Scientist: The target is a bacterial helix-turn-helix domain protein: MNHAELKAKALSNPETLAAYESMDVEFSILRQMLAAREKAGLSQAQVASRMGTKATAINRLESSLSSGKHSPSLITLRRYAQAVGCEL

The starting minibinder is: SDKEKFKKLYEKQMVKKLKELVKKQFKKKGIEYSEDFDKLIETAFEDEEKFLKKFRKELIKLGVPDSVVTNITFLVGEFLEQAEKLLEEFLKNQ

This is the structural model for those sequences.
Amino acid sequence: MNHAELKAKALSNPETLAAYESMDVEFSILRQMLAAREKAGLSQAQVASRMGTKATAINRLESSLSSGKHSPSLITLRRYAQAVGCEL
Amino acid sequence: SDKEKFKKLYEKQMVKKLKELVKKQFKKKGIEYSEDFDKLIETAFEDEEKFLKKFRKELIKLGVPDSVVTNITFLVGEFLEQAEKLLEEFLKNQ
Repeated sequence: MNHAELKAKALSNPETLAAYESMDVEFSILRQMLAAREKAGLSQAQVASRMGTKATAINRLESSLSSGKHSPSLITLRRYAQAVGCEL
Repeated sequence: SDKEKFKKLYEKQMVKKLKELVKKQFKKKGIEYSEDFDKLIETAFEDEEKFLKKFRKELIKLGVPDSVVTNITFLVGEFLEQAEKLLEEFLKNQ
């Protein structure tokens, strides 16, 4: 079974389709946030400077958003969005 | 290099996220999430094709119905593809 046939068969199951769409939305949000930082021309270090924090903290924040295991506070997300010129 | 350090940290975080996905799917289907699966997922980014083949084989060994094996393995494969694409975006601007 080729990839297209496998995808079509898996997505015919409603539960699998819902999980796939949820995953796609989550990755899409992460890409949009990355694109906003790139559009602003900022490195992780520059974002950290604008937020008054360390570059390692920005790296942890971006990794946390991708994992979904640790939700950063709304205050932290707002500060990140302001630093990269993205509205949340 | 800094790119290699970032890649390792990124992959470590994605392994945690993949474990969460698999645990959720296993719980929904009544499949026990064993330490063997936990360790197997840690290899996902070393050799994706080898990992996916073994992941599928381990599900079949547990007697998981073929349709469930197909659906879970598909979701895992799509997760890995999306994670790789996102990493490429991060590294493109480094």

Colleague: All structures and binding effects here are computed rather than measured, so experiments could show something different.

Scientist: What does L21I, in the binder's first helix, do?

Colleague: The starting design has no reliable placement on the target, so Leu21 has no known partners. The mutant is expected to bind about as well. Its placement is just as uncertain, leaving no contacts to interpret, and the starting design stays.

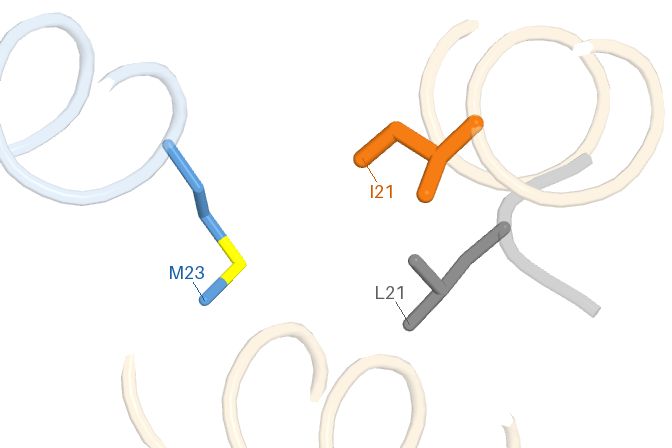
L21I is shown with target Met23, with the old side chain gray, the new one orange and the target residue blue. Here and below, any dashes link polar atoms that lie close in one sampled model; the text counts only contacts that most of the models share.

Scientist: And N71Q/F90Y, in the fourth helix?

Colleague: Neither Asn71 nor Phe90 has dependable contacts beforehand. This mutant is expected to be a stronger binder and becomes the best design so far. It docks convincingly: Gln71 rests against target Asn13 and Thr16, while Tyr90 meets target Leu34 and Arg37 and hydrogen-bonds to Arg37 and Gln44. The longer amide and added hydroxyl may anchor opposite ends of the helix, though their contributions cannot be separated.

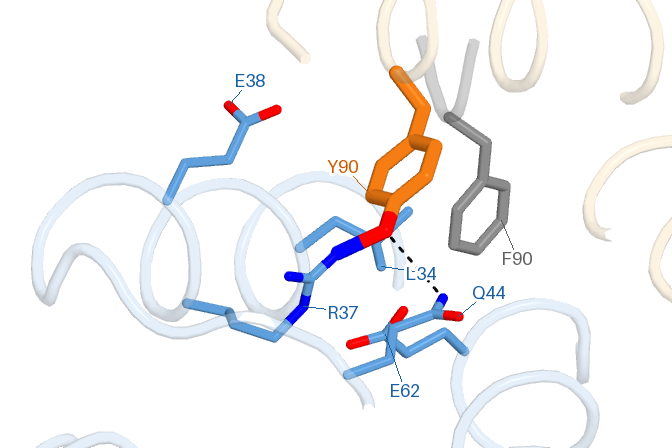
F90Y is shown with target Leu34, Arg37, Glu38, Gln44 and Glu62.

Scientist: What happens when Y10F/Q82F/A83S is added?

Colleague: Tyr10, in the first helix, grazes target Phe27 and Ser63. In the fourth, Gln82 hydrogen-bonds to target Asp24, and both it and Ala83 lie against target Phe27. A weaker binder is expected, so the mutations are dropped. Docking becomes uncertain, perhaps because phenylalanine cannot keep the Asp24 bond, or because polar serine suits the target's aromatic ring less well.

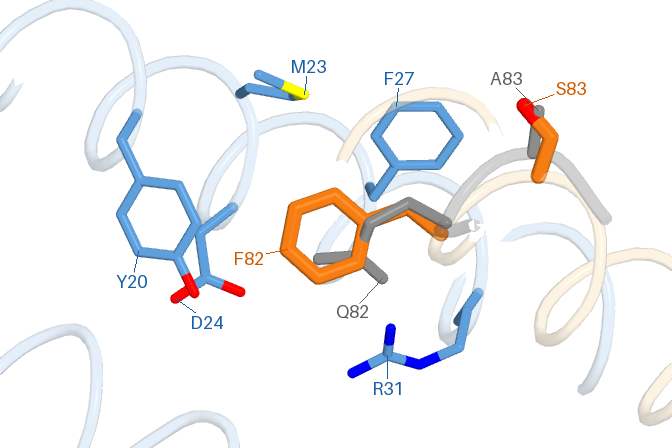
Q82F/A83S is shown with target Met23, Asp24, Phe27 and Arg31.

Scientist: How about F74D/E78R?

Colleague: Both sit in the fourth helix. Phe74 nestles among target Lys7, Ala10, Leu11 and Tyr20, and Glu78 also touches that tyrosine. The mutant is expected to be a much weaker binder and is discarded. It has no trustworthy placement. Putting a small, charged group into a largely hydrophobic site is probably costly, although the charge reversal at 78 could contribute.

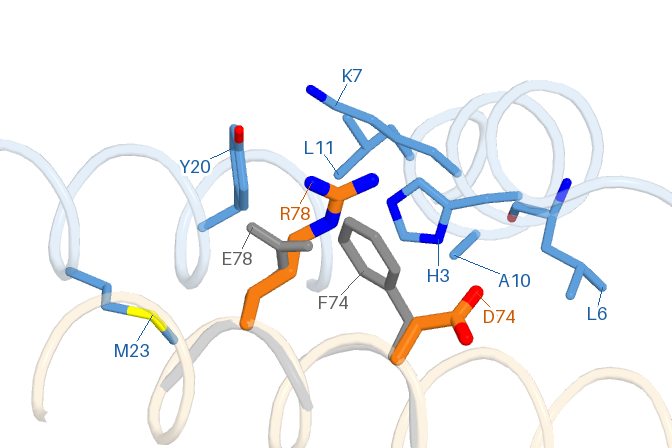
F74D/E78R is laid onto the earlier design's pose, beside target Lys7, Ala10, Leu11 and Tyr20.

Scientist: What comes of Y10L/Q71Y?

Colleague: Tyr10 lightly brushes target Phe27 and Ser63, and Gln71 sits against target Asn13 and Thr16. The expectation is a far weaker binder, so both residues stay as they are. The mutant's contacts are unresolved. A bulky ring may fit poorly in the polar site at 71, or leucine may be a poor substitute for the ring at 10.

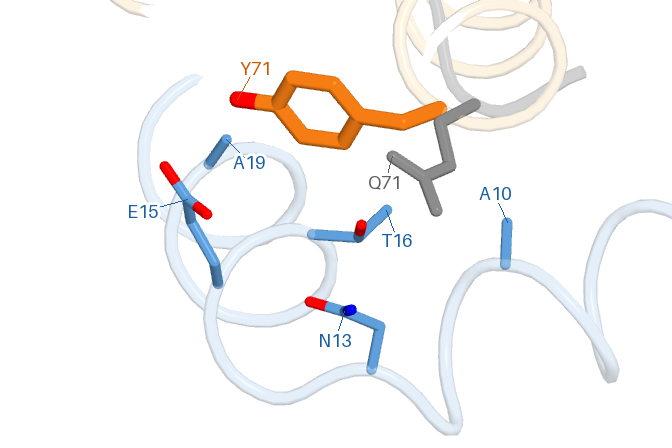
Q71Y is shown with target Asn13, Glu15 and Thr16.

Scientist: And K29R/L75Q?

Colleague: Lys29, in the first helix, forms a salt bridge with target Glu15. Leu75, in the fourth, fits among target Thr16, Ala19, Tyr20 and Met23. This pair is expected to give a weaker binder and is left behind. Its docking is unclear. Since arginine preserves the charge, a polar glutamine in leucine's greasy site seems the likelier cause, though neither mutation appears alone.

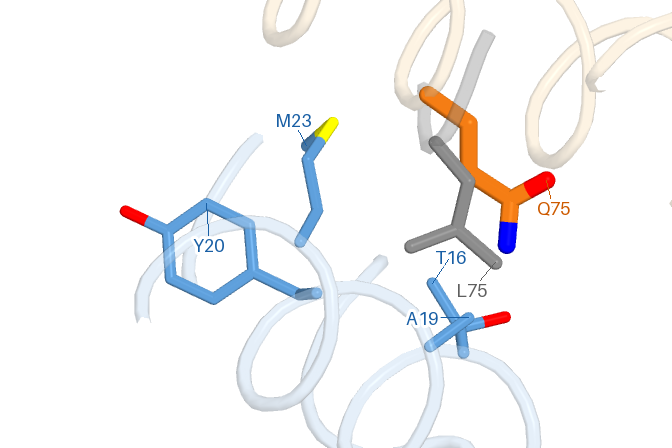
L75Q is shown with target Thr16, Ala19, Tyr20 and Met23.

Scientist: What does F6N/F79I do?

Colleague: Phe6, early in the first helix, leans on target Asn59, while Phe79, in the fourth, meets target Met23 and Phe27. The mutant is expected to be a much weaker binder, so both phenylalanines remain. No dependable complex emerges. Removing two broad rings plausibly costs packing against the target or within the binder itself.

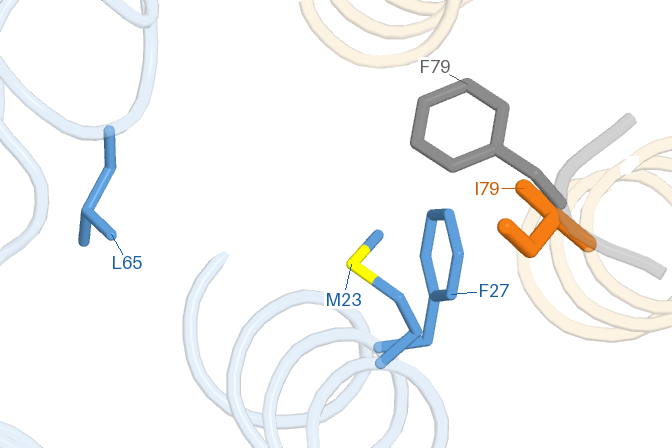
F79I is shown with target Met23, Phe27 and Leu65.

Scientist: How does Q25I/E78L/Q82R fare?

Colleague: Gln25, in the first helix, just reaches target Ala19. Glu78 touches target Tyr20, and Gln82 bonds to target Asp24 beside Phe27. A weaker binder is expected, and none of these is kept. The placement is again doubtful. Both mutants replacing Gln82 fall behind, hinting that its neutral amide suits the site, but each carries other mutations.

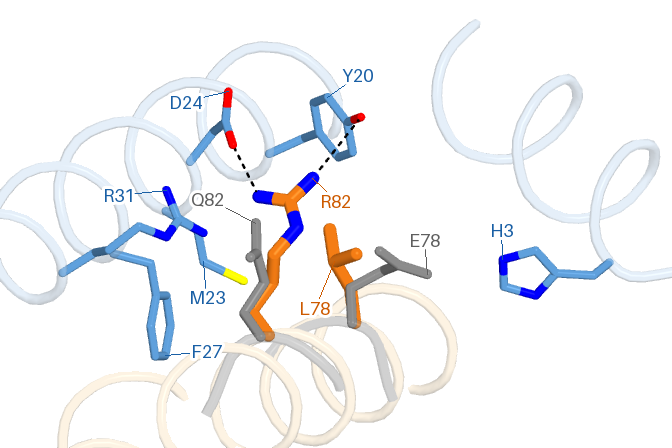
E78L/Q82R is shown with target Tyr20, Asp24, Phe27 and Arg31.

Scientist: What about E20D?

Colleague: Binder Glu20, in the first helix, has no lasting contact with the target. Expected binding is essentially unchanged, and the best design so far stands. The shorter aspartate keeps the charge and also finds no partner. Elsewhere, binder Asp66 loses its salt bridge to target Lys9, with no evident cost.

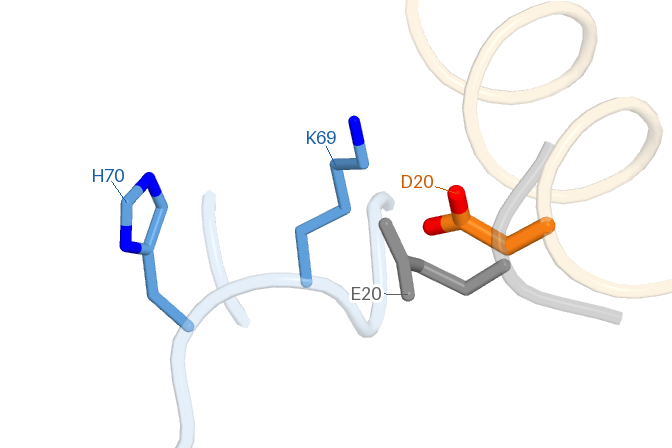
E20D is shown with target Lys69 and His70.

Scientist: And Q13E, in the same helix?

Colleague: Binder Gln13 rests against target Ser63. With glutamate there, the design is expected to be a stronger binder, making it the best design so far. Glu13 touches the same serine, so the contacts don't explain the gain. Attraction to nearby target Arg60 is conceivable, but no salt bridge appears.

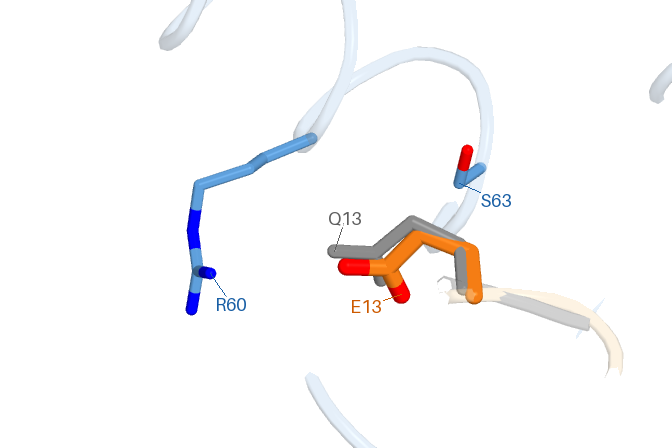
Q13E is shown with target Arg60 and Ser63.

Scientist: What follows from E13Q/L21I/N93L?

Colleague: Glu13 contacts target Ser63, Leu21 skims target Met23, and Asn93, at the end of the fourth helix, touches target Glu38. The mutant is expected to be a stronger binder, and all three mutations carry forward.

The restored Gln13 grazes target Arg60, Ser63 and Ser64, Ile21 has no persistent partner, and Leu93 reaches target Leu34 as well as Glu38. Binder Met14 gains contact with target Ser63, and binder Lys28 forms a salt bridge with target Glu15. Meanwhile, binder Leu75 parts from target Met23, and Tyr90 loses its hydrogen bond to target Arg37. The new hydrophobic contact at 93 may help, but this mutant alone cannot establish that.

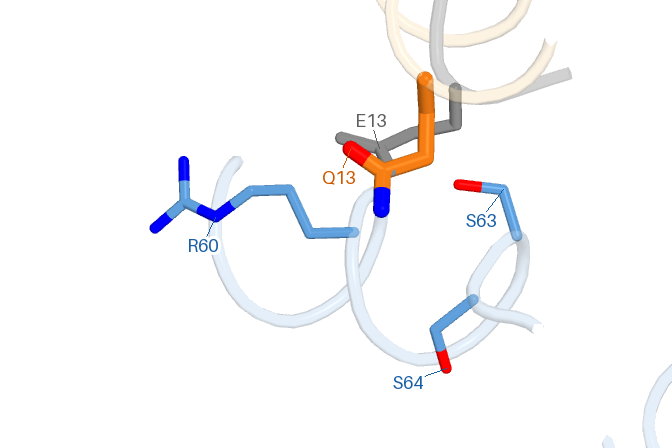
E13Q is shown with target Arg60, Ser63 and Ser64.

Scientist: How about L9D/F79V?

Colleague: Leu9, in the first helix, makes glancing contact with target Thr56 and Asn59. Phe79 now lies against target Met23, Phe27 and Leu65. This is expected to be a weaker binder and is set aside. Asp9 has no stable partner, and Val79 retains only Met23. Binder Glu78 also picks up that methionine, while Lys28 loses packing against target Glu15. Valine is probably too small to span the patch, though the new charge at 9 may matter too.

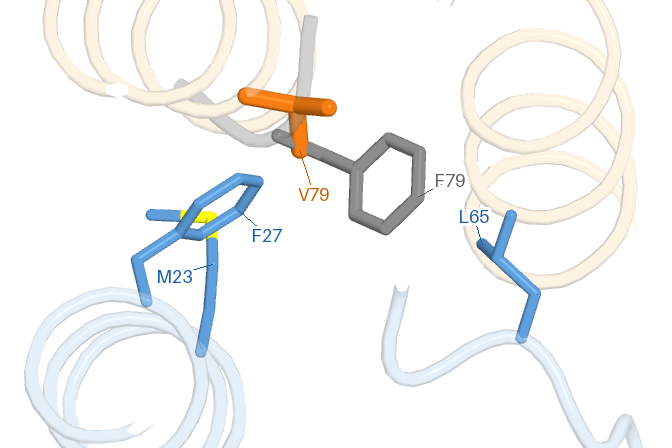
F79V is shown with target Met23, Phe27 and Leu65.

Scientist: What does F74Y/L93E change?

Colleague: Phe74 sits among target Lys7, Ala10, Leu11 and Tyr20, and Leu93 against target Leu34 and Glu38. A far weaker binder is expected, so neither mutation is adopted.

Tyr74 keeps its neighbours and adds target His3 and Leu6. Glu93 keeps its own and forms a salt bridge with target Arg37, but brings negative charge close to Glu38. Binder Gln71 gains a hydrogen bond to target Thr16, while binder Lys17 and Phe79 lose packing with target Leu65. Charge repulsion, or the cost of burying a hydroxyl, may outweigh the added contacts.

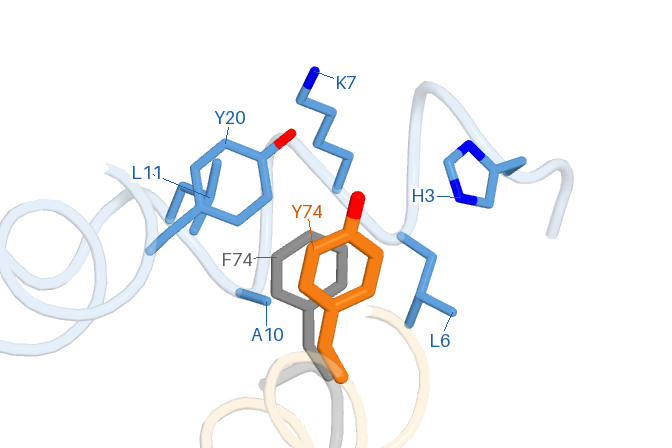
F74Y is shown with target His3, Leu6, Lys7, Ala10, Leu11 and Tyr20.

Scientist: And L93N by itself?

Colleague: Leu93 covers target Leu34 and Glu38. Returning to asparagine is expected to make a much weaker binder, so leucine stays. Asn93 hydrogen-bonds to Glu38 but no longer reaches Leu34. Binder Lys28 also loses its salt bridge to target Glu15, and Glu89 its contact with target Arg31. This mutant isolates position 93, suggesting that hydrophobic contact there is worth more than the hydrogen bond.

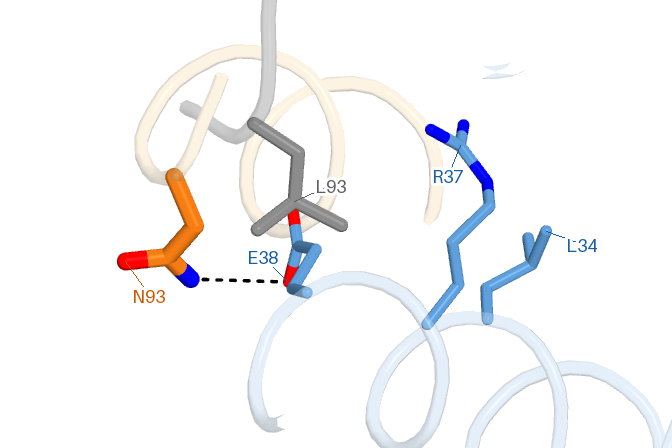
L93N is shown with target Leu34, Arg37 and Glu38.

Scientist: What about E89K/Y90P, in the same helix?

Colleague: Glu89 lies along target Arg31. Tyr90 touches target Leu34 and Gln44 and hydrogen-bonds to Gln44 and Asn59. The mutant is expected to be a far weaker binder and is dropped. It cannot be placed reliably. Proline removes the ring and hydroxyl and tends to break helices, while lysine may repel Arg31, so either could be responsible.

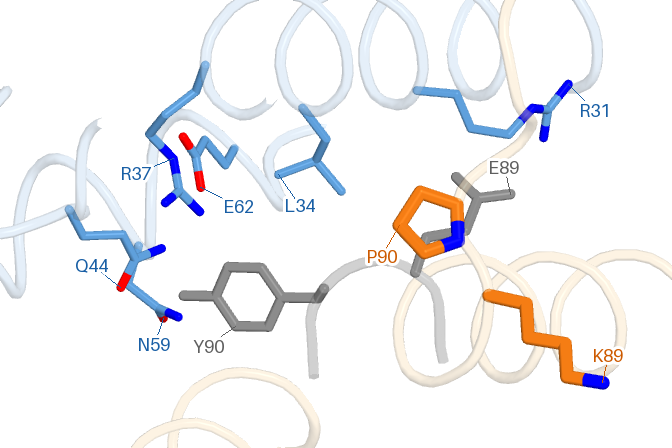
E89K/Y90P is laid onto the earlier design's pose, beside target Arg31, Leu34, Gln44 and Asn59.

Scientist: How does M14Q/K17H fare?

Colleague: In the first helix, Met14 meets target Phe27 and Ser63, while Lys17 touches target Leu65 and hydrogen-bonds to its backbone. The mutant is expected to be a stronger binder and becomes the best design so far.

Gln14 hydrogen-bonds to the backbone of target Ser63, and His17 bonds to target Ser64 while touching Ser66. Binder Gln13 gains a hydrogen bond to target Ser67 and Leu75 regains target Met23, although Phe79 loses Leu65. Together, the new side chains seem to suit this serine-rich helix end and loop.

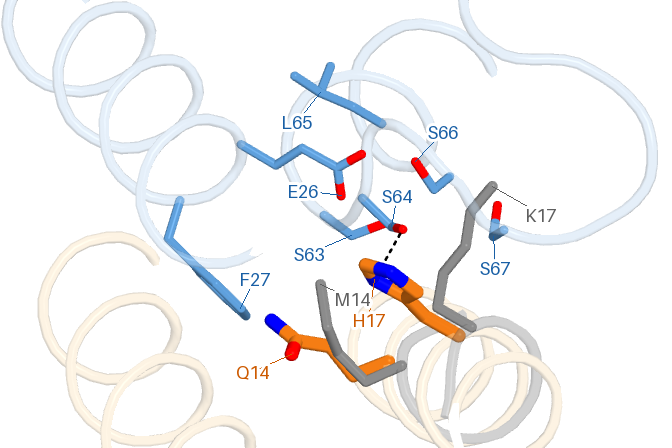
M14Q/K17H is shown with target Phe27, Ser63, Ser64, Leu65, Ser66 and Ser67.

Scientist: Which design is best overall?

Colleague: The one carrying M14Q/K17H/L21I/N71Q/F90Y/N93L. It has a confidently modelled interface and is expected to be a much stronger binder than the starting design.

Its sequence is: SDKEKFKKLYEKQQVKHLKEIVKKQFKKKGIEYSEDFDKLIETAFEDEEKFLKKFRKELIKLGVPDSVVTQITFLVGEFLEQAEKLLEEYLKLQ

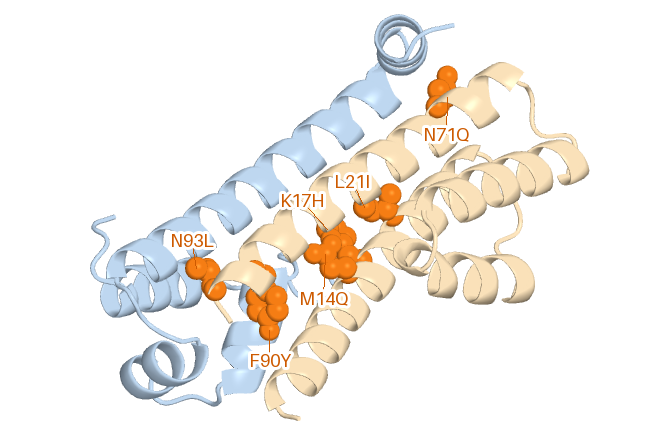
The whole final complex is shown with the target pale blue, the binder pale orange and side chains that differ from the start as orange spheres.

Scientist: What does this target want from a binder?

Colleague: The predictions favor a hydrophobic stripe along the binder's fourth helix. Phe74 and Leu75 surround target Tyr20, Phe79 and Ala83 meet target Phe27, and Leu86 and Leu93 cover target Leu34. Leu93 has the clearest support, since the others change only in combination or, for Leu86, not at all.

Around that stripe, they favor matched polar groups: Gln71 beside target Asn13 and Thr16, Gln82 bonding to target Asp24, and Tyr90 offering a hydroxyl, which ends up at target Asn59. In the first helix, Phe6 and Tyr10 set rings against that same asparagine, while Gln13, Gln14 and His17 hydrogen-bond to the target's serine-rich stretch. Binder Lys29, Asp66 and Glu89 pair with target Glu15, Lys9 and Arg31, respectively.

The predictions disfavor shrinking the stripe's aromatic residues or making its hydrophobic positions polar, even in exchange for a hydrogen bond. More tentatively, they argue against a bulky ring at 71, proline within the fourth helix, and like charges facing target Arg31 or Glu38.